# Reading an Arginine-Rich Helix: A Nanobody Against the DNA Polymerase III Chi Subunit

## The chemical problem

The target is the chi subunit of DNA polymerase III from Verticiella, part of the bacterial replication machinery. The site is dominated by a helix crowded with positive charge: Arg114, Arg118, Arg119 and Arg122. Acidic Asp111 and Glu115 interrupt that charge, Gln125 and Gln126 sit further along, and a greasy patch of Phe8, Val107, Ala117 and Trp121 lies alongside. A binder must answer the charges and fill the patch at once.

Everything below about structure and binding is computed; none of it has been measured in an assay.

Target sequence: MADVHFSFNAPDRLLTACHLAAAHYREGGRLAVYCSDKRRLHAYNRLLWEYERGAFVPHLPAADPLAERTPIVLYDSPPPAEARIVLNLDDACVPEAQAYERILEVVGGGDAERERARRRWRDYQQAGHTIHRQDIANAE

Starting nanobody: EVKLVESGGGLVQPGGSLRLSCAASGSLSSLEDVGWYRQTPGKQRDLVADISSSGTTDYGDSVKGRFTISRDNTKNTVYLQMNSLKPEDTAVYYCYGLSRYFEQYWGQGTQVTVSS

Here is the predicted structure of the unmutated complex.
Amino acid sequence: MADVHFSFNAPDRLLTACHLAAAHYREGGRLAVYCSDKRRLHAYNRLLWEYERGAFVPHLPAADPLAERTPIVLYDSPPPAEARIVLNLDDACVPEAQAYERILEVVGGGDAERERARRRWRDYQQAGHTIHRQDIANAE
Amino acid sequence: EVKLVESGGGLVQPGGSLRLSCAASGSLSSLEDVGWYRQTPGKQRDLVADISSSGTTDYGDSVKGRFTISRDNTKNTVYLQMNSLKPEDTAVYYCYGLSRYFEQYWGQGTQVTVSS
């Protein structure tokens, strides 16, 4: 069983995910980012370098030899259980979610994205995970 | 605040039909998803059917083809038509709603018993 945290009211899913990764990094943590859609993951990779002037969030794809020493690692397949905390950018739930301590979900602003997120919510709930809600408009 | 109230449960013979209704006390349009779960003693609630504000439906595998969900926003009511009922459909049926802010609302439940 994992703790699944849904951040909703995000105007842009990927940009919000950048802010979450940056916050996690600044607190000294490690984070796995998962997305099986390679185009979306590449877009996120680029955005994480560019989203805020002066921000530096060390991150690498999992295939890079230096990924093991990098706080934010990008996975196009399910991260190893040792990751413990997974930020989900996929359309579907993180596979084998029970292997992780915490899953971070972000809900963007479009109707289709909200509908997919509600389906992920129901799937996590049906699998017995504990779900938490956070209104991103009231965070920070 | 939305309150949900179920009706239409009861005893029916195998092969029979029932229609469940769920009336919303607030505006049904404030809920993105509405639908039905069911629960047997000692088990968690299982999805039976849901319907979104855009009309997209989803059904549990065991009820596909036998149950039909519909939504009438002018009457603030969700319906579940249950045909070809089987003894394994015996359960407490709960109406539920999910807002765009992921707030869940549950009805009190109505018993459906399929027995000869």

Residues are numbered sequentially along each chain, not by an antibody scheme. In the starting design, binder acids Glu32, Asp33, Asp50 and Asp58 face the arginines, while Leu98, Tyr101 and Phe102 in CDR3 cover the greasier ground.

## The charged rim: CDR1 and CDR2

The first design is D50E/S52K/R100Y, and it is predicted to bind worse than the start. Asp50 had a salt bridge with target Arg122, Ser52 sat near Glu115 and Arg118, and Arg100 lay uncomfortably close to Arg114, a like charge. The new side chains have no reliable predicted placement. Lysine at 52 probably adds repulsion near Arg118. The starting design stays the best so far.

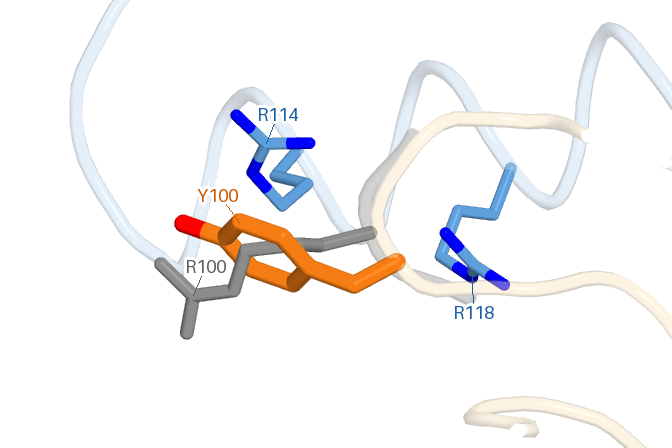
Close-up of R100Y, with the old side chain gray, the new one orange and target residues Arg114 and Arg118 blue. These views use one predicted model apiece and draw its polar contacts as dashes; a bond that most other predictions lack is treated as absent in the text.

Next comes E32W/T56H/D58Q, again made from the start, and it too is expected to hurt binding. Glu32 had rested against Arg118, Thr56 was at the edge of Glu115, and Asp58 paired with Arg119. The variant's pose is uncertain, so its new contacts can't be read. Two swaps remove negative charge facing arginines, which is a likely cause. The start is kept.

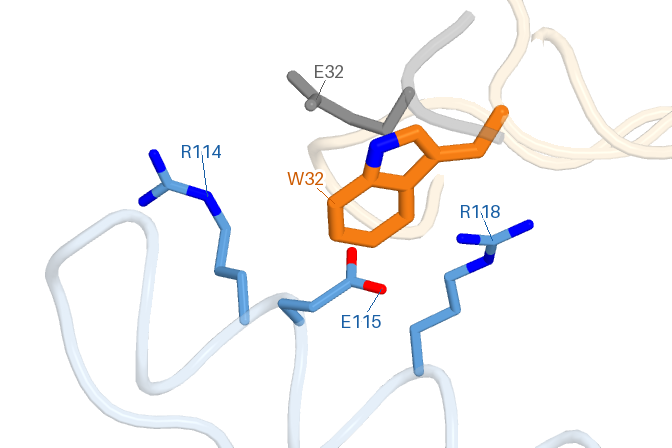
Close-up of E32W, with target residues Arg114, Glu115 and Arg118.

## The CDR3 loop over the greasy patch

L98Y/F102Y/Q104I changes only CDR3, and the prediction is weaker binding. In the start, Leu98 lies against Arg118, Phe102 is buried among Phe6, Phe8, Val107, Ala117 and Trp121, and Gln104 hydrogen-bonds to Gln125. None of the replacements is placed with confidence. Tyrosine at 102 probably brings an unwelcome polar hydroxyl into a mostly greasy pocket. The start remains the reference.

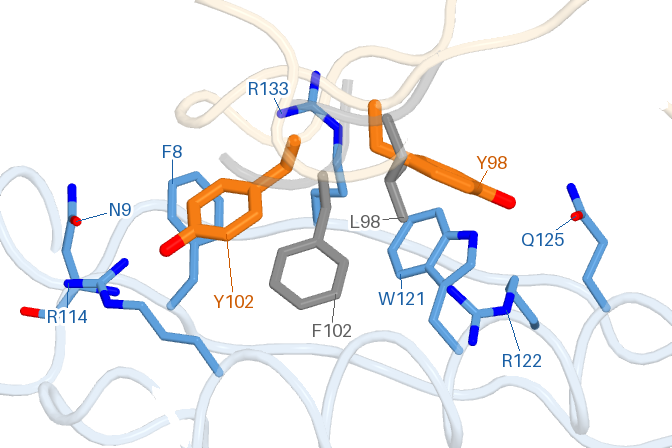
Close-up of F102Y and L98Y, laid onto the earlier design's pose, with target residues Phe8, Asn9, Arg114, Trp121, Arg122, Gln125 and Arg133.

With D58Y/Y96E/Q104Y, binding is again predicted to be worse. Asp58 had its salt bridge with Arg119 and Gln104 its hydrogen bond to Gln125, while Tyr96 only grazed Arg122. An acid at 96 might look attractive beside that arginine, but no dependable pose shows it pairing. Losing the charge at 58 is a plausible reason for the decline. Nothing is carried forward.

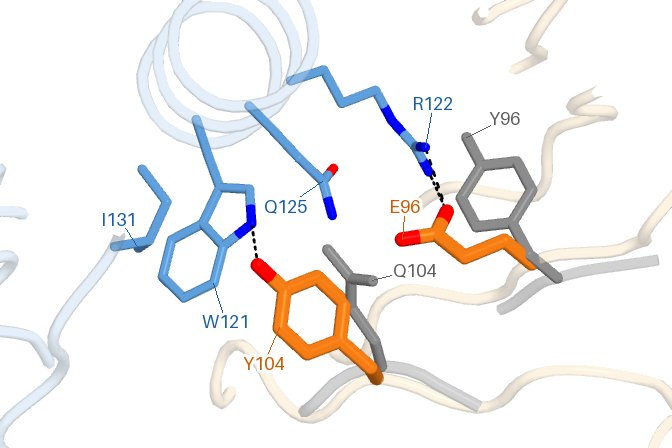
Close-up of Q104Y and Y96E, with target residues Trp121, Arg122, Gln125 and Ile131.

D50W/D58A/L98Q is the next design, and it is expected to bind worse than the start. Asp50 and Asp58 had paired with Arg122 and Arg119, and Leu98 had covered part of Arg118. The model finds no firm position for any of the three new residues. Alanine at 58 cannot answer Arg119's charge, which probably contributes. The start stands.

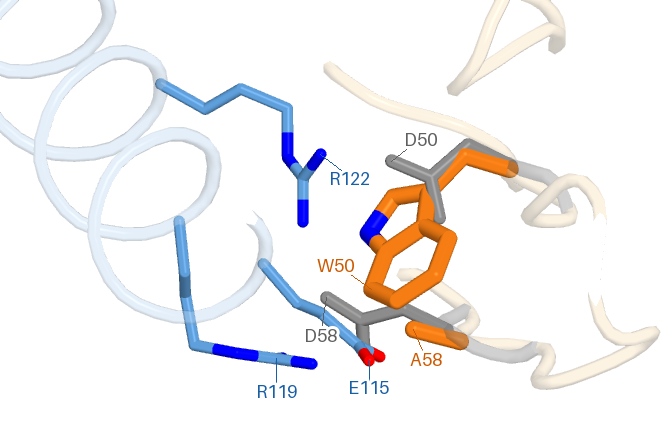
Close-up of D50W and D58A, laid onto the earlier design's pose, with target residues Glu115, Arg119 and Arg122.

In E32F/Y96F/L98K, the predicted binding drops as well. Glu32 and Leu98 both touched Arg118, and Tyr96 sat at the margin of Arg122. The replacements can't be located with confidence. Here an acid near Arg118 disappears and a lysine arrives beside the same arginine, so the likely problem is charge. The start is still the best design so far.

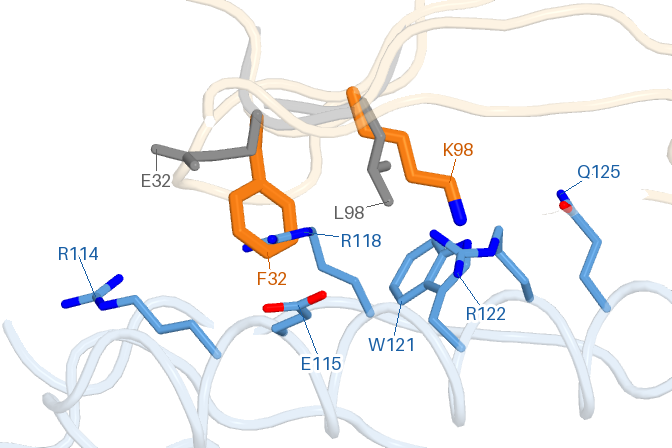
Close-up of E32F and L98K, laid onto the earlier design's pose, with target residues Arg114, Glu115, Arg118, Trp121, Arg122 and Gln125.

R100K/Y101I/F102Y returns to the tip of the loop and is predicted to bind worse. Lysine at 100 keeps the positive charge near Arg114. Tyr101 had covered Phe8 and Asn9 while its backbone hydrogen-bonded to Arg133, and Phe102 filled the greasy pocket. The predicted pose is too uncertain to show what survives. The added hydroxyl at 102 may again be a burden, but the swaps can't be separated. The start carries on.

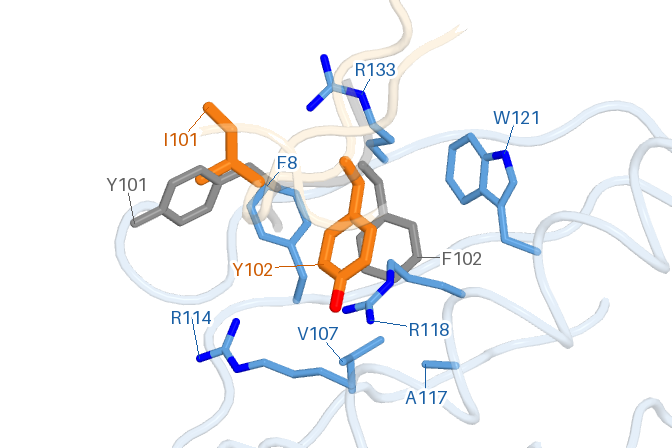
Close-up of F102Y and Y101I, laid onto the earlier design's pose, with target residues Phe8, Val107, Arg114, Ala117, Arg118, Trp121 and Arg133.

## Acids and arginines across all three loops

E32D/D58E/Y101D is predicted to bind better than the start, and all three swaps are carried forward. Asp32 gains a salt bridge with Arg118, and Glu58 pairs with both Arg119 and Arg122 where Asp58 reached only Arg119. Asp101 gives up Asn9 and comes near Asp135, a like charge, but keeps Phe8 and its backbone hydrogen bond to Arg133. Unchanged Arg100 now contacts Arg114, including through its backbone. Better charge pairing on the helix is the likely benefit, though no single swap can claim it.

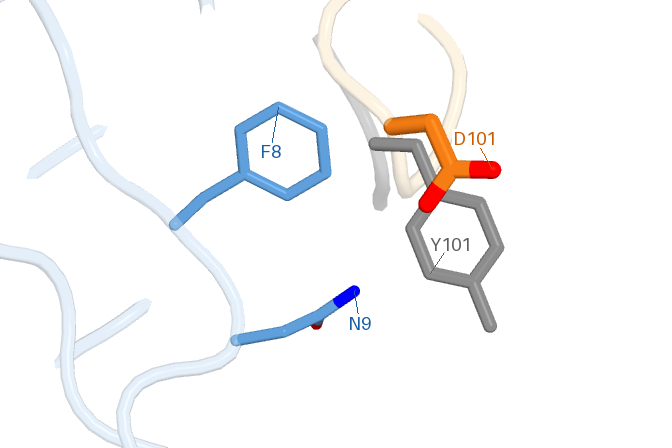
Close-up of Y101D, with target residues Phe8 and Asn9.

From that new best comes D33E/S54R/L98F, which is expected to help binding further and becomes the best design so far. Glu33 keeps Asp33's contacts with Arg118 and Arg122, and Phe98 covers the same Arg118 and Trp121 as Leu98 did. The clearest new contact is Arg54's salt bridge with Glu115, an opposite charge that probably helps. There are costs: Leu47's backbone hydrogen bond to Gln126 and Asp50's packing against Arg122 are lost. Glu58 also moves away from like-charged Asp123.

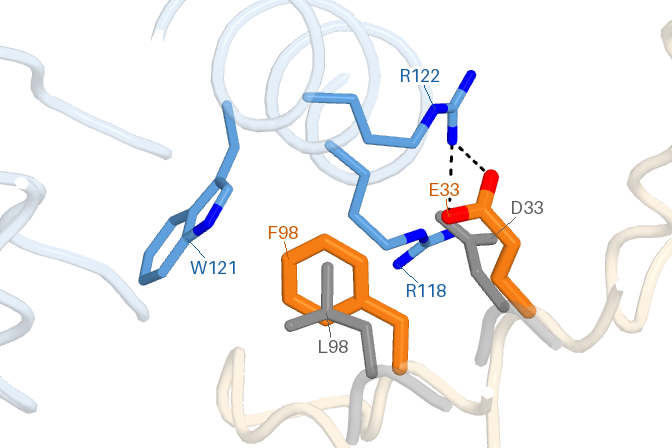
Close-up of D33E and L98F, with target residues Arg118, Trp121 and Arg122.

## CDR2 beside Glu115, and the far edge of CDR3

S52G/Y96H/F102Y, built on that design, is predicted to bind much worse. Ser52 had by now formed a hydrogen bond with Glu115, Tyr96 still only brushed Arg122, and Phe102 filled the pocket around Phe8, Val107, Ala117 and Trp121. The variant has no trustworthy pose. Glycine has no side chain to replace serine's hydrogen bond, which may be part of the loss. The swaps are dropped.

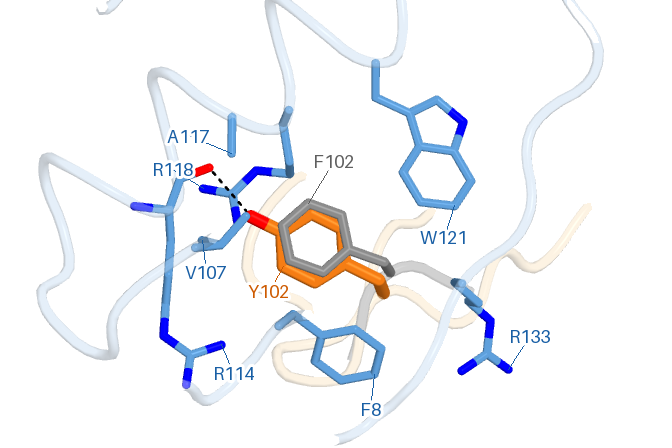
Close-up of F102Y, with target residues Phe8, Val107, Arg114, Ala117, Arg118, Trp121 and Arg133.

D50S/S52H/E103Q is predicted to bind better, so it becomes the best design so far. On paper it gives up charge: Ser50 merely grazes Arg122 where Asp50 had a salt bridge, and Gln103 exchanges a salt bridge with Arg133 for a hydrogen bond. His52, however, lies against Glu115 and hydrogen-bonds to Arg118. Those contacts plausibly offset the losses, but the three swaps were never tested apart.

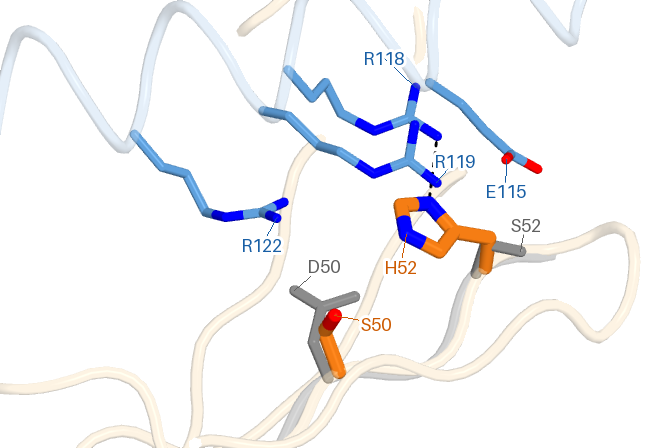
Close-up of S52H and D50S, with target residues Glu115, Arg118, Arg119 and Arg122.

## Positions 58, 98, 100 and 101

With E58P/F98L/D101E, binding is predicted to be far worse. Glu58 had been pairing with Arg119 and Arg122, Phe98 covering Arg118 and Trp121, and Asp101 hydrogen-bonding to Asn9 while touching Phe8. No confident placement emerges for the new trio. Proline at 58 cannot supply the missing negative charge, a probable contributor. The previous best is retained.

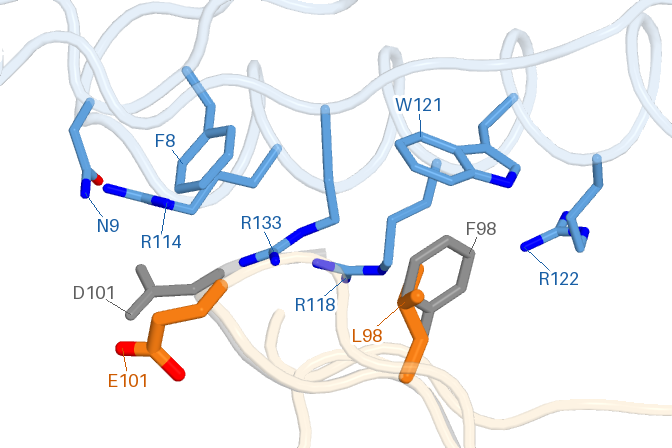
Close-up of D101E and F98L, laid onto the earlier design's pose, with target residues Phe8, Asn9, Arg114, Arg118, Trp121, Arg122 and Arg133.

E58I/R100K/F102Y is also expected to hurt binding badly. Besides the contacts at 58 and 102, it alters Arg100, which pairs with Asp111 and packs against Arg114 despite their like charges. Lysine keeps the positive charge, yet the design as a whole loses its confident pose. Isoleucine at 58 leaves two arginines without their acid, a likely weakness. The best design is unchanged.

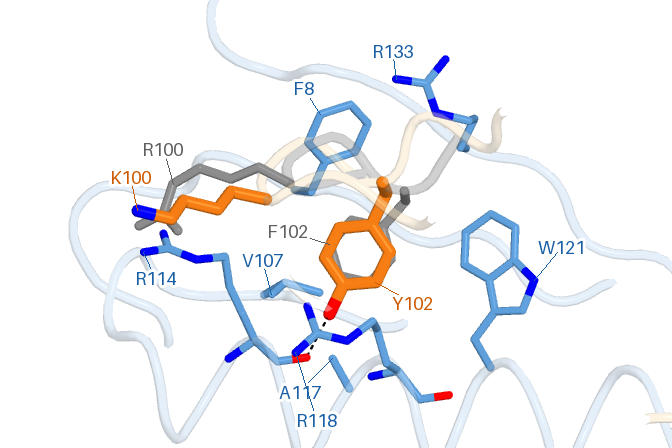
Close-up of F102Y and R100K, with target residues Phe8, Val107, Arg114, Ala117, Arg118, Trp121 and Arg133.

The swaps S50K/R100S/D101F give a design predicted to bind far worse. Ser50 was making only light contact with Arg122, Arg100 was paired with Asp111, and Asp101 was bonded to Asn9. Where the new side chains go is unclear. Serine at 100 has no charge to offer Asp111, which probably costs something. None of these swaps is kept.

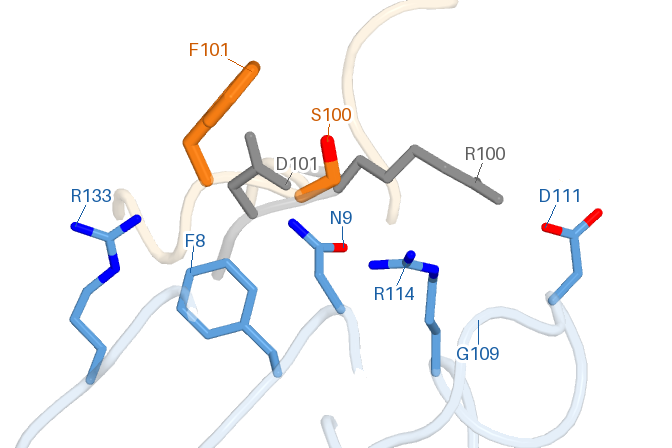
Close-up of D101F and R100S, laid onto the earlier design's pose, with target residues Phe8, Asn9, Gly109, Asp111, Arg114 and Arg133.

## Charge matching along the helix

D32Y/R54E/D101L is predicted to bind much worse than the best design so far. Asp32 and Arg54 had salt bridges with Arg118 and Glu115, and Asp101 held its place by Phe8 and Asn9. The modelled pose is not dependable. Glutamate at 54 would face Glu115 with a like charge, so repulsion is a reasonable suspect. The swaps are set aside.

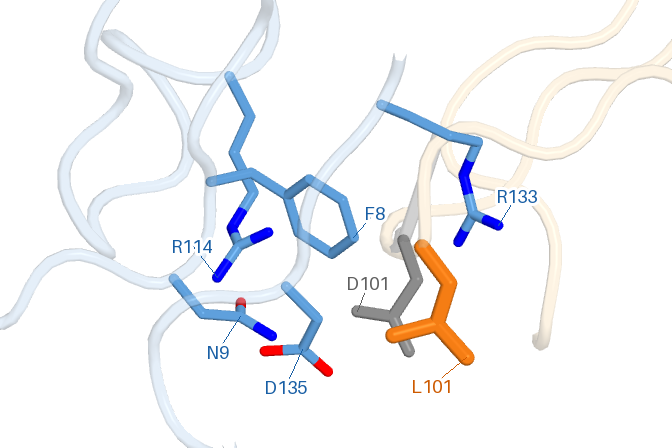
Close-up of D101L, laid onto the earlier design's pose, with target residues Phe8, Asn9, Arg114, Arg133 and Asp135.

E58R/F98L/F102L is likewise expected to bind far worse. It reverses the charge that met Arg119 and Arg122 and trims two aromatic rings, one over Trp121 and Arg118, the other in the greasy pocket. No replacement has a reliable position. Arginine at 58 probably repels its former partners. The best design holds its place.

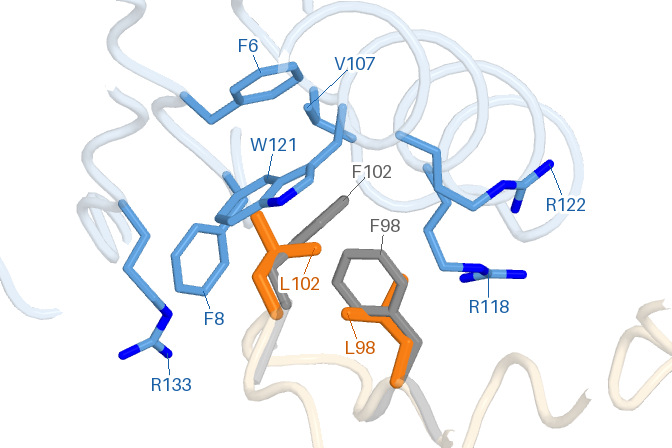
Close-up of F102L and F98L, laid onto the earlier design's pose, with target residues Phe6, Phe8, Val107, Arg118, Trp121, Arg122 and Arg133.

For E33Q/R54E/F98E, the prediction is again far weaker binding. Glu33 had paired with Arg118 and Arg122, Arg54 with Glu115, and Phe98 had lain over Arg118 and Trp121. The new contacts can't be resolved. Glutamine at 33 is similar in size to glutamate but uncharged, so lost pairing is a plausible factor. The design is not carried forward.

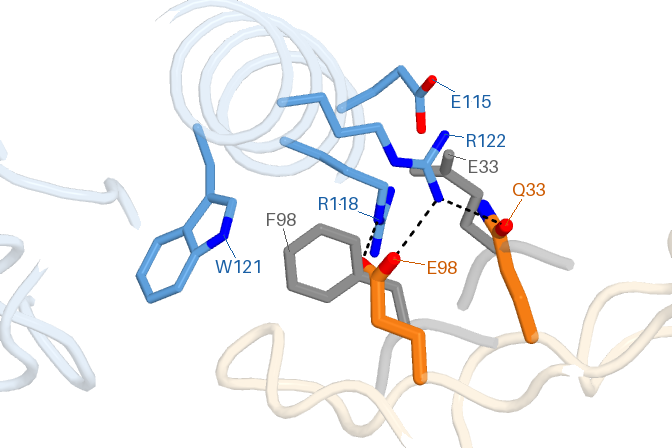
Close-up of F98E and E33Q, with target residues Glu115, Arg118, Trp121 and Arg122.

R54S/F98L/Q103E is predicted to bind far worse, though this time its contacts can be read. Ser54 has no steady partner, and Leu98 keeps Arg118 but loses Trp121. Glu103 regains a salt bridge with Arg133, and Gln104 now touches Trp121. Elsewhere, His52 leaves Glu115, Glu58 no longer packs against Arg119, and Arg45's backbone hydrogen bond to Gln126 disappears. Losing Arg54's charge opposite Glu115 probably matters, and the gain at 103 does not compensate. The previous best stays.

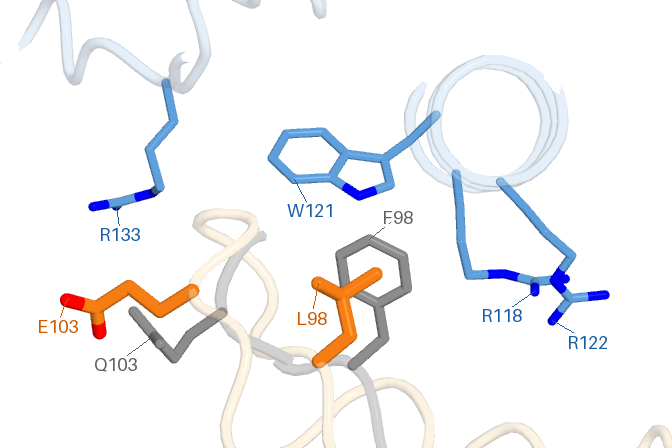
Close-up of F98L and Q103E, with target residues Arg118, Trp121, Arg122 and Arg133.

## The complete interface

The overall best is therefore the design that gained D50S/S52H/E103Q on top of the two earlier sets of swaps. It is predicted to bind far better than the start, with a confident modelled interface.

Best design: EVKLVESGGGLVQPGGSLRLSCAASGSLSSLDEVGWYRQTPGKQRDLVASIHSRGTTEYGDSVKGRFTISRDNTKNTVYLQMNSLKPEDTAVYYCYGFSRDFQQYWGQGTQVTVSS

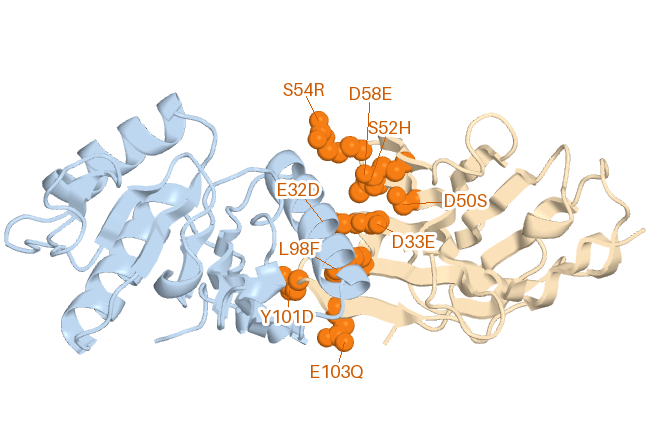
The whole final complex, with the target pale blue, the binder pale orange and the side chains that differ from the start as orange spheres.

## What this target wants from a binder

The predictions favor acids facing the arginine ridge. Asp32, Glu33 and Glu58 carry this part of the interface, and every design that removed an acid at one of these positions is predicted to be worse. An acid is not needed everywhere, since serine at 50 and glutamine at 103 both belong to the best design.

Next to Glu115, the favored chemistry reverses: Arg54 supplies a positive charge, with His52 beside it. Serine or glutamate at 54 appears only in weaker designs. Arg100 also seems worth keeping, as it pairs with Asp111, and even lysine there came with worse predictions.

Over the greasy patch, Phe102 looks best left alone, because every design with tyrosine or leucine there fell. Phenylalanine also suits 98, against Trp121 and Arg118. At 101, aspartate is favored over the larger or greasier residues tried, despite nearby Asp135. Gln104, facing Gln125, has no successful replacement either.

What to avoid is positive charge facing the arginines, negative charge facing Glu115, and polar additions in the pocket around Phe102. Because swaps always came in threes, these are patterns across designs, not proven effects of single residues.